Engineer: What surface does the antibody Fv cover on this Neisseria DNA-binding helix-turn-helix protein? Numbering is sequential along each chain.

Target: MDNSFELSSKLLGERLKKIRTDNGYSREQLSELFGISRASIQNYENGERSPNADYLVQFYKHFGINLHWLLTGNKAAKFQDFIDSVSSPREEVLLHLARQMDSRTLNHLIDFLMDVYAKK

Starting design: VH: EVQLVESGGGLVQPGKSLKLSCEASGFTFSRRFMHWVRQAPGRGLESVAYINMDGDVKKYADAVKGRFTVSRDNAKNLLFLQMNILKSEDTAMYYCARGNQILDYWGQGTMVTVSS VL: DIQMTQSPSSLPASLGDRVTINCQASQDILSGLNWYQQKPGKAPKLLIYYTDNLEDGVPSRFSGSGSGRDSSFTISSLESEDIGSYYCQQGYLLLSTFGPGTKLEIK

Predicted structure:
Amino acid sequence: MDNSFELSSKLLGERLKKIRTDNGYSREQLSELFGISRASIQNYENGERSPNADYLVQFYKHFGINLHWLLTGNKAAKFQDFIDSVSSPREEVLLHLARQMDSRTLNHLIDFLMDVYAKK
Amino acid sequence: EVQLVESGGGLVQPGKSLKLSCEASGFTFSRRFMHWVRQAPGRGLESVAYINMDGDVKKYADAVKGRFTVSRDNAKNLLFLQMNILKSEDTAMYYCARGNQILDYWGQGTMVTVSS
Amino acid sequence: DIQMTQSPSSLPASLGDRVTINCQASQDILSGLNWYQQKPGKAPKLLIYYTDNLEDGVPSRFSGSGSGRDSSFTISSLESEDIGSYYCQQGYLLLSTFGPGTKLEIK
């Protein structure tokens, strides 16, 4: 069980690092932009710690990268359509609840949704 | 139902300024990255600028850096391109496009002609 | 900066032909490659996203493939409405880059 999380964190970390470096950002620059310590960014990139939801949200807001692909390696769908389609009562409730969550709770919700989406 | 309508193009002399607008409807504008893409007559597509959802991340093509400014008004569903110190090389059709990685909807464009 | 190339630059073809357009990025773009069609006098239209995903409403005769730096776009059987220019685009870096385009003409 713990080996699957370590392997997932390693591959995720490698993708995070590649996107940052290919876009020409240092860890110091992202630390300043996101308000997250350089050490945390390094730990995320090296796979020593999974990034929290706050980092993932800021990463998406800055780079606009498909978060489903970032987290799973699977490019099956356009993630931006999911975010953009807040027109149903159920979607409005979901977004409202997500905005009230702390980072840990939101991170668990994101993991659940990504798992469901990847099985499509 | 998604619509992007550009305006503000026209004929302008070199060195002058022009401000383009794009009015968005049919989607939640404040949750989408936006792009300006231009096409000189008979030429290919060239990215000009993009702006993230909150307007705090902006990127520009080298050819327009320091002269053009992208901005957005999420309350009014408007995207802007302020073009200063216009050059003949800026003559192009200017498109408003939705997205950053994928530009999934495009307006019909507004023509900017920079000529003496 | 990612440079994008496309070949051929001009492609005359007959109705019913299988048509292939190639695109190459100057570096790996992690399948962040999209294809657009621009008919004469019209705005570009998204056809293919993330290398091989067909946009909703796009006919199944259109397809994409590729890996790493190299991608291709195929029309399995050319129809008269397919006349226009085709562009690949990298959507990997913050500011995207387009290929120079391929003008598809019916003989």

Analyst: It covers helices and adjoining loops, with the light chain near target K18–N23 and K75, and the heavy chain over Y60–N66 and Q80–D84. All structures and binding outcomes here are computed predictions, not assay measurements. Each step is compared with the template, the best design so far.

Engineer: Light-chain E55 forms a salt bridge with target K78. Is E55D predicted to impair binding?

Analyst: No, predicted binding is left intact, and the template stays. The shorter aspartate keeps the bridge, so either acid seems to serve.

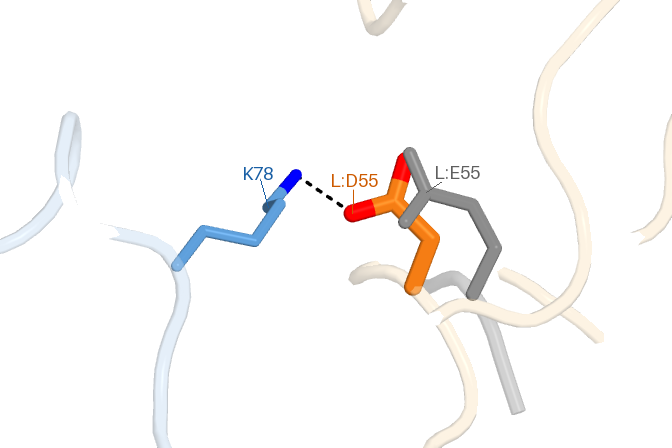
Light-chain E55D beside target K78, with the old side chain gray, the new one orange and target residues blue. Each close-up shows one of several predicted models, with close polar atoms joined by dashes; some don't hold up in repeat predictions, and the text doesn't count them.

Engineer: Light-chain L30 rests against target K18 and W69, and its backbone hydrogen-bonds to K75. Characterise the outcome of L30P.

Analyst: Improved predicted binding, so P30 enters the template. Proline loses the hydrogen bond but keeps the packing. Light-chain D28 gains a salt bridge with target K18, and light-chain Y92 reaches target I19 and I65. The rigid ring may set the loop in a better-fitting shape.

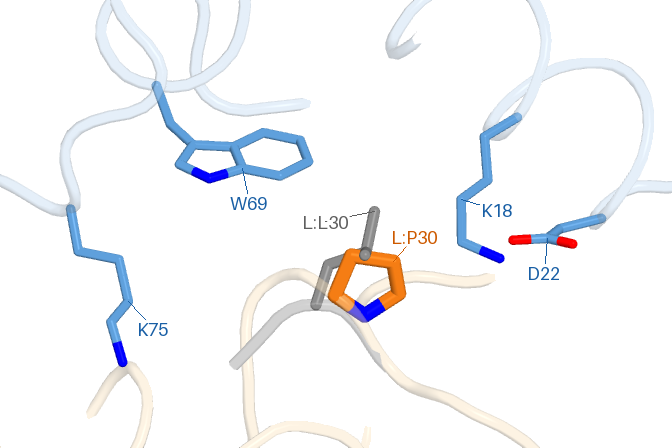
Light-chain L30P with target K18, D22, W69 and K75.

Engineer: Light-chain L94 touches target Y25, H62 and F63, with a backbone hydrogen bond to N23. Does L94V make the binder stickier?

Analyst: No, it is modelled as about equally sticky, and L94 stays. Valine keeps only the N23 bond and F63 contact, suggesting that leucine's extra reach adds little.

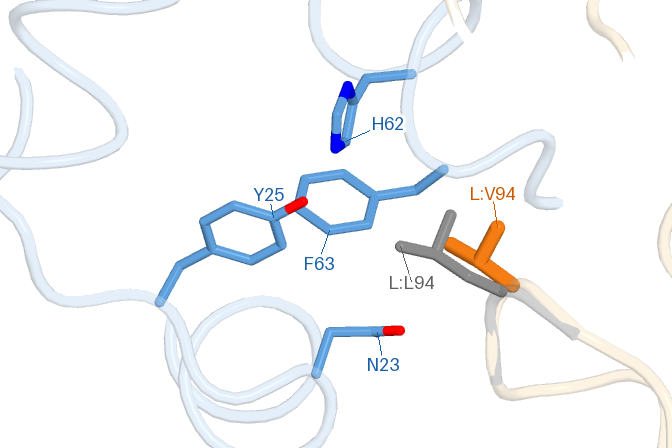
Light-chain L94V with target N23, Y25, H62 and F63.

Engineer: Heavy-chain N52 hydrogen-bonds to the backbone of target K61. Does N52T impair predicted binding?

Analyst: No, it holds level, and the template stands. Threonine lies against K61 instead, while heavy-chain D56 gains a salt bridge to that lysine, perhaps offsetting the lost bond.

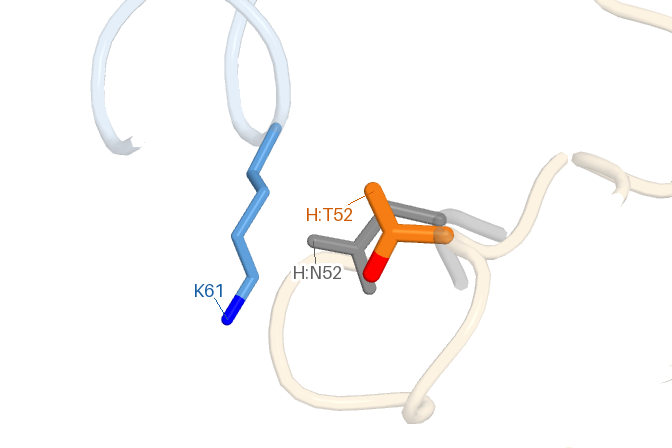
Heavy-chain N52T beside target K61.

Engineer: Light-chain L93 leans on target D22. How would you characterise L93I?

Analyst: Predicted binding improves, and I93 is carried forward. Isoleucine touches both D22 and N23, although some hydrogen bonds elsewhere disappear. Branching nearer the backbone may fit this helical surface more snugly.

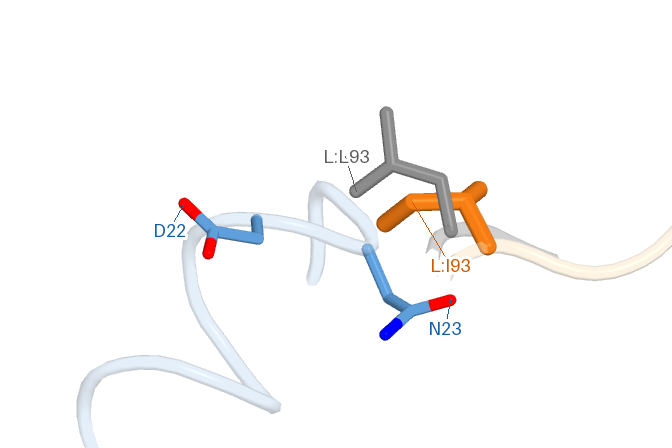
Light-chain L93I with target D22 and N23.

Engineer: Heavy-chain T28 grazes target D84, while light-chain Y50 hydrogen-bonds to target N66 and lies against K75. Is heavy-chain T28S + light-chain Y50G stickier?

Analyst: No, about equally sticky in the prediction, so neither is kept. Serine has no lasting contact, and glycine only skims K75. Heavy-chain Q101 picks up target N66, possibly compensating for the tyrosine.

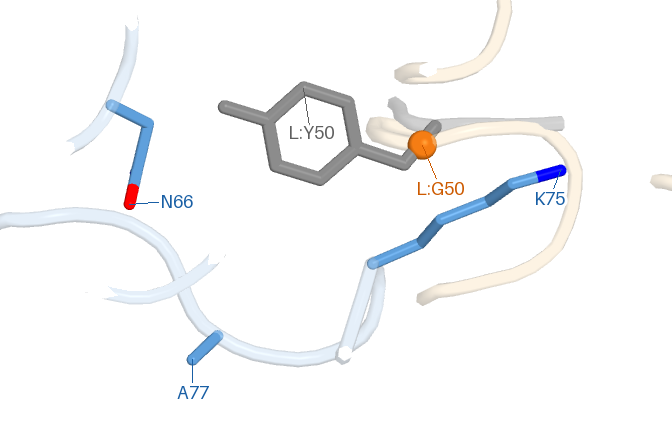
Light-chain Y50G with target N66, K75 and A77.

Engineer: Light-chain I93 contacts target D22 and N23, and light-chain L94 now just brushes target F63 and G64. Does I93L + L94Y impair binding?

Analyst: Yes, predicted binding is impaired, and both are dropped. Leucine touches only D22, while Y94 makes a backbone hydrogen bond to N23. Undoing the isoleucine gain could explain this, though tyrosine's share is unknown.

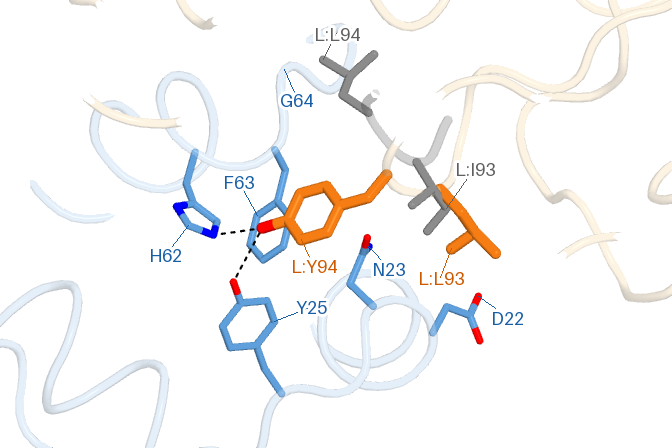
Light-chain I93L + L94Y with target D22, N23, Y25, H62, F63 and G64.

Engineer: Heavy-chain K58 has no persistent target contact. Characterise K58I.

Analyst: Unchanged predicted binding, and the template stays. Isoleucine makes no steady contact either, so the position probably lies outside the interface.

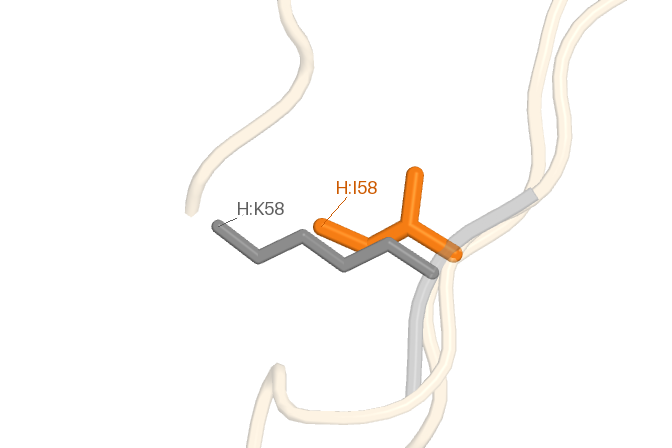
Heavy-chain K58I, with no target residue near enough to draw.

Engineer: Heavy-chain T28 only grazes target D84. Would T28Y be stickier?

Analyst: No, it is expected to be about as sticky, and T28 remains. Even this large ring merely brushes D84 and S87, suggesting a tolerant edge position.

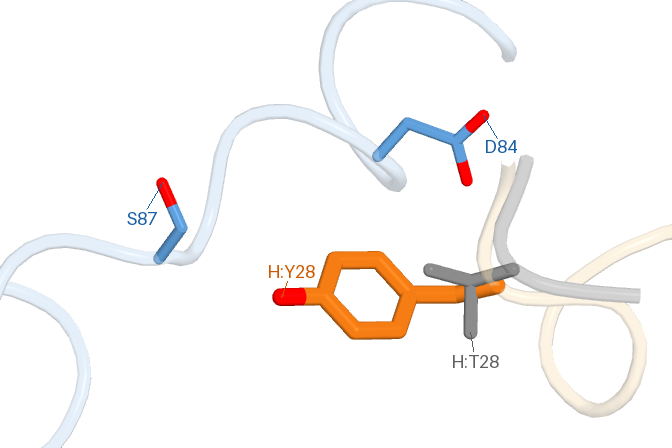
Heavy-chain T28Y with target D84 and S87.

Engineer: Heavy-chain I102 sits against target K78, with a backbone hydrogen bond to Q80, and light-chain S31 skims target K75. Does heavy-chain I102F + light-chain S31L impair binding?

Analyst: No, it improves predicted binding, and both join the template. F102 keeps those contacts and also packs against Q80, while L31 covers W69 and K75. Heavy-chain N100 gains a hydrogen bond to target Y60, and light-chain D52 a salt bridge to target K75. Larger nonpolar side chains plausibly bury more of the tryptophan and the lysines' hydrocarbon stems, but neither edit can be credited alone.

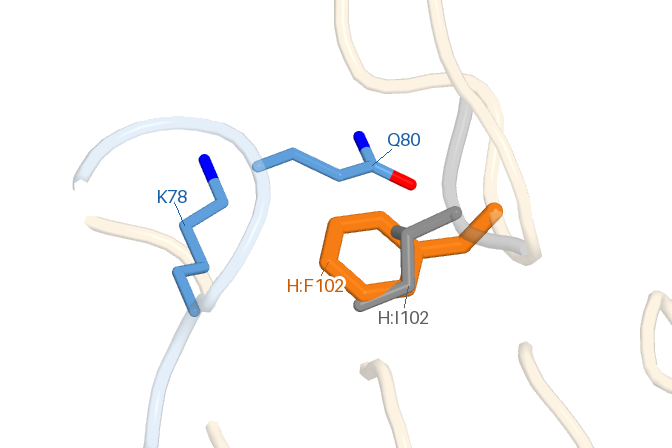
Heavy-chain I102F with target K78 and Q80.

Engineer: Light-chain Y50 hydrogen-bonds to target N66 and K75. Light-chain Y92 contacts target I19 and D22, hydrogen-bonding to the latter. Characterise Y50R + Y92W.

Analyst: Predicted binding is severely impaired, and the template stands. R50 bonds to the backbone of target A76 and A77 instead. W92 keeps the D22 bond and spreads across K18, I19, I65 and W69, but the light-chain salt bridges to K18 and K75 vanish. Added positive charge near K75, tryptophan's bulk, or both may be responsible.

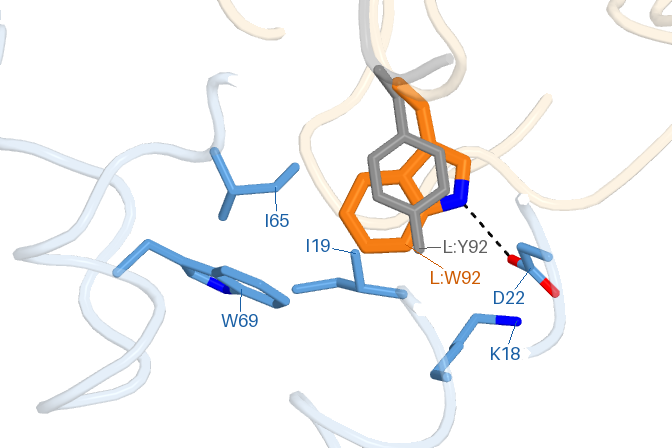
Light-chain Y92W with target K18, I19, D22, I65 and W69.

Engineer: Light-chain I93 rests on target D22 and N23. Does I93R make it stickier?

Analyst: No, less sticky by prediction, so I93 stays. Arginine hydrogen-bonds to the D22 backbone but forms no salt bridge and loses the packing. Close fit apparently matters more here than opposite charge.

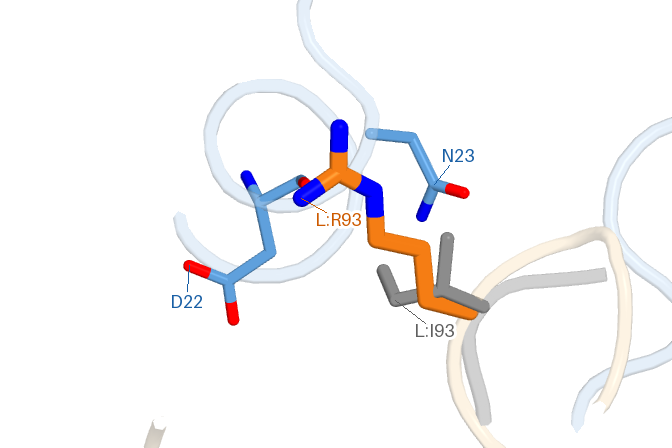
Light-chain I93R with target D22 and N23.

Engineer: Light-chain D52 forms a salt bridge with target K75, and light-chain I93 still covers target D22 and N23. Does D52E + I93H impair binding?

Analyst: Yes, modelled binding weakens, and neither is kept. Glutamate loses the bridge despite its matching charge. Histidine touches D22 and bonds to its backbone, but leaves N23. Either loss could account for the decline.

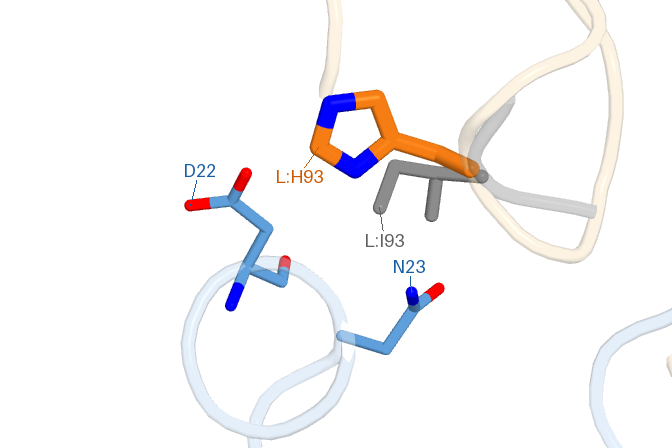
Light-chain I93H with target D22 and N23.

Engineer: Heavy-chain F33 lies against target K61 and G64. How does F33H fare?

Analyst: Predicted binding is impaired, so F33 remains. Histidine touches Y60 instead, and heavy-chain M53 and N100 lose their links to target K61 and the G64 backbone, respectively. The smaller, polar ring probably supports this cluster less well.

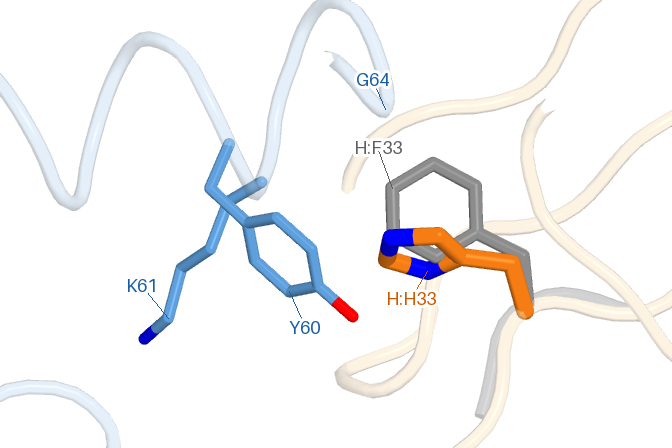
Heavy-chain F33H with target Y60, K61 and G64.

Engineer: Light-chain N53 hardly reaches target K75. Is N53T stickier?

Analyst: No, predicted stickiness is about equal, and the template is unchanged. Threonine hydrogen-bonds to K75, but heavy-chain contacts with target Q80 slip, perhaps cancelling the benefit.

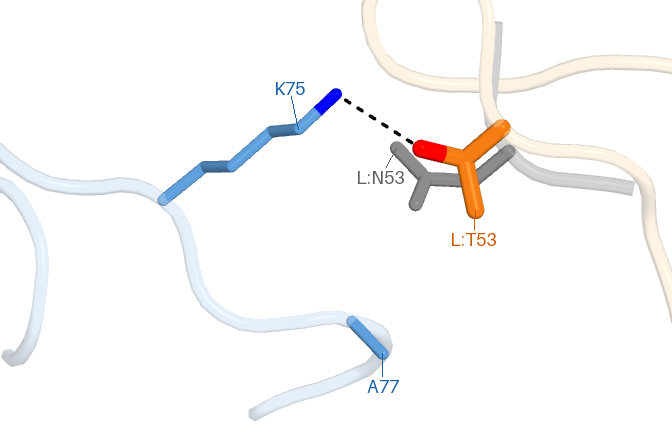
Light-chain N53T with target K75 and A77.

Engineer: Light-chain Y92 touches target I19 and hydrogen-bonds to D22. Does Y92F impair binding?

Analyst: Yes, computed binding weakens, and Y92 stays. Phenylalanine contacts I19, D22 and W69 but lacks the hydroxyl and loses the hydrogen bond. That bond probably matters, though the W92 design shows that keeping it is no guarantee.

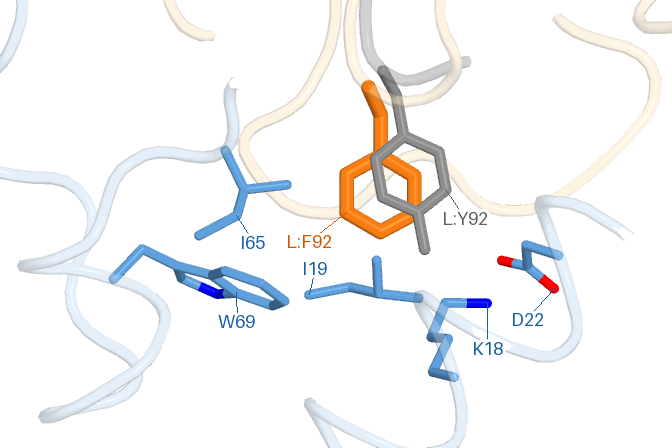
Light-chain Y92F with target K18, I19, D22, I65 and W69.

Engineer: Which design is best overall?

Analyst: The one with heavy-chain I102F and light-chain L30P + S31L + L93I. It is predicted to bind far better than the start, with a confidently modelled interface.

Final design: VH: EVQLVESGGGLVQPGKSLKLSCEASGFTFSRRFMHWVRQAPGRGLESVAYINMDGDVKKYADAVKGRFTVSRDNAKNLLFLQMNILKSEDTAMYYCARGNQFLDYWGQGTMVTVSS VL: DIQMTQSPSSLPASLGDRVTINCQASQDIPLGLNWYQQKPGKAPKLLIYYTDNLEDGVPSRFSGSGSGRDSSFTISSLESEDIGSYYCQQGYILLSTFGPGTKLEIK

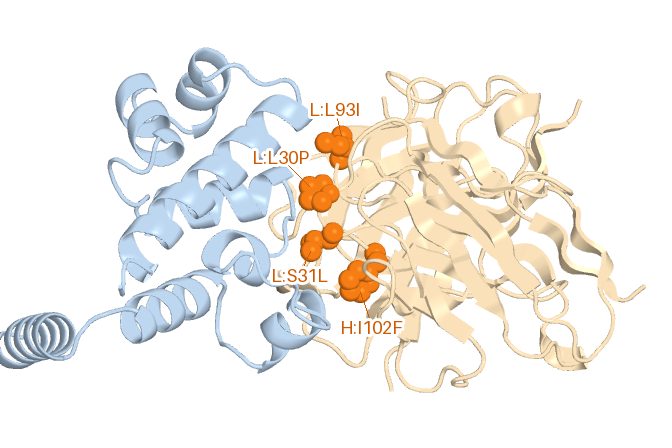
The final complex, with the target pale blue, the binder pale orange and side chains that differ from the start as orange spheres.

Engineer: What does this target want from a binder?

Analyst: The predictions favor close nonpolar packing bordered by charge pairs. On the light chain, that means rigid P30 against target K18 and W69, branched I93 on D22 and N23, and Y92 offering both a ring and a hydroxyl to the I19–D22 surface. They favor heavy-chain F33 over target K61 and G64, and, as a pair, heavy-chain F102 on K78 and Q80 with light-chain L31 on W69 and K75.

Around these, light-chain D28, D52 and E55 and heavy-chain D54 meet target lysines, while heavy-chain R32 and R98 meet the D81–D84 acidic patch, though most of these pairings are not tested individually. Heavy-chain positions 28 and 58 appear to offer little.

The predictions argue against arginine at light-chain 93, phenylalanine at light-chain 92, histidine at heavy-chain 33, and the light-chain pairs I93L + L94Y, D52E + I93H and especially Y50R + Y92W.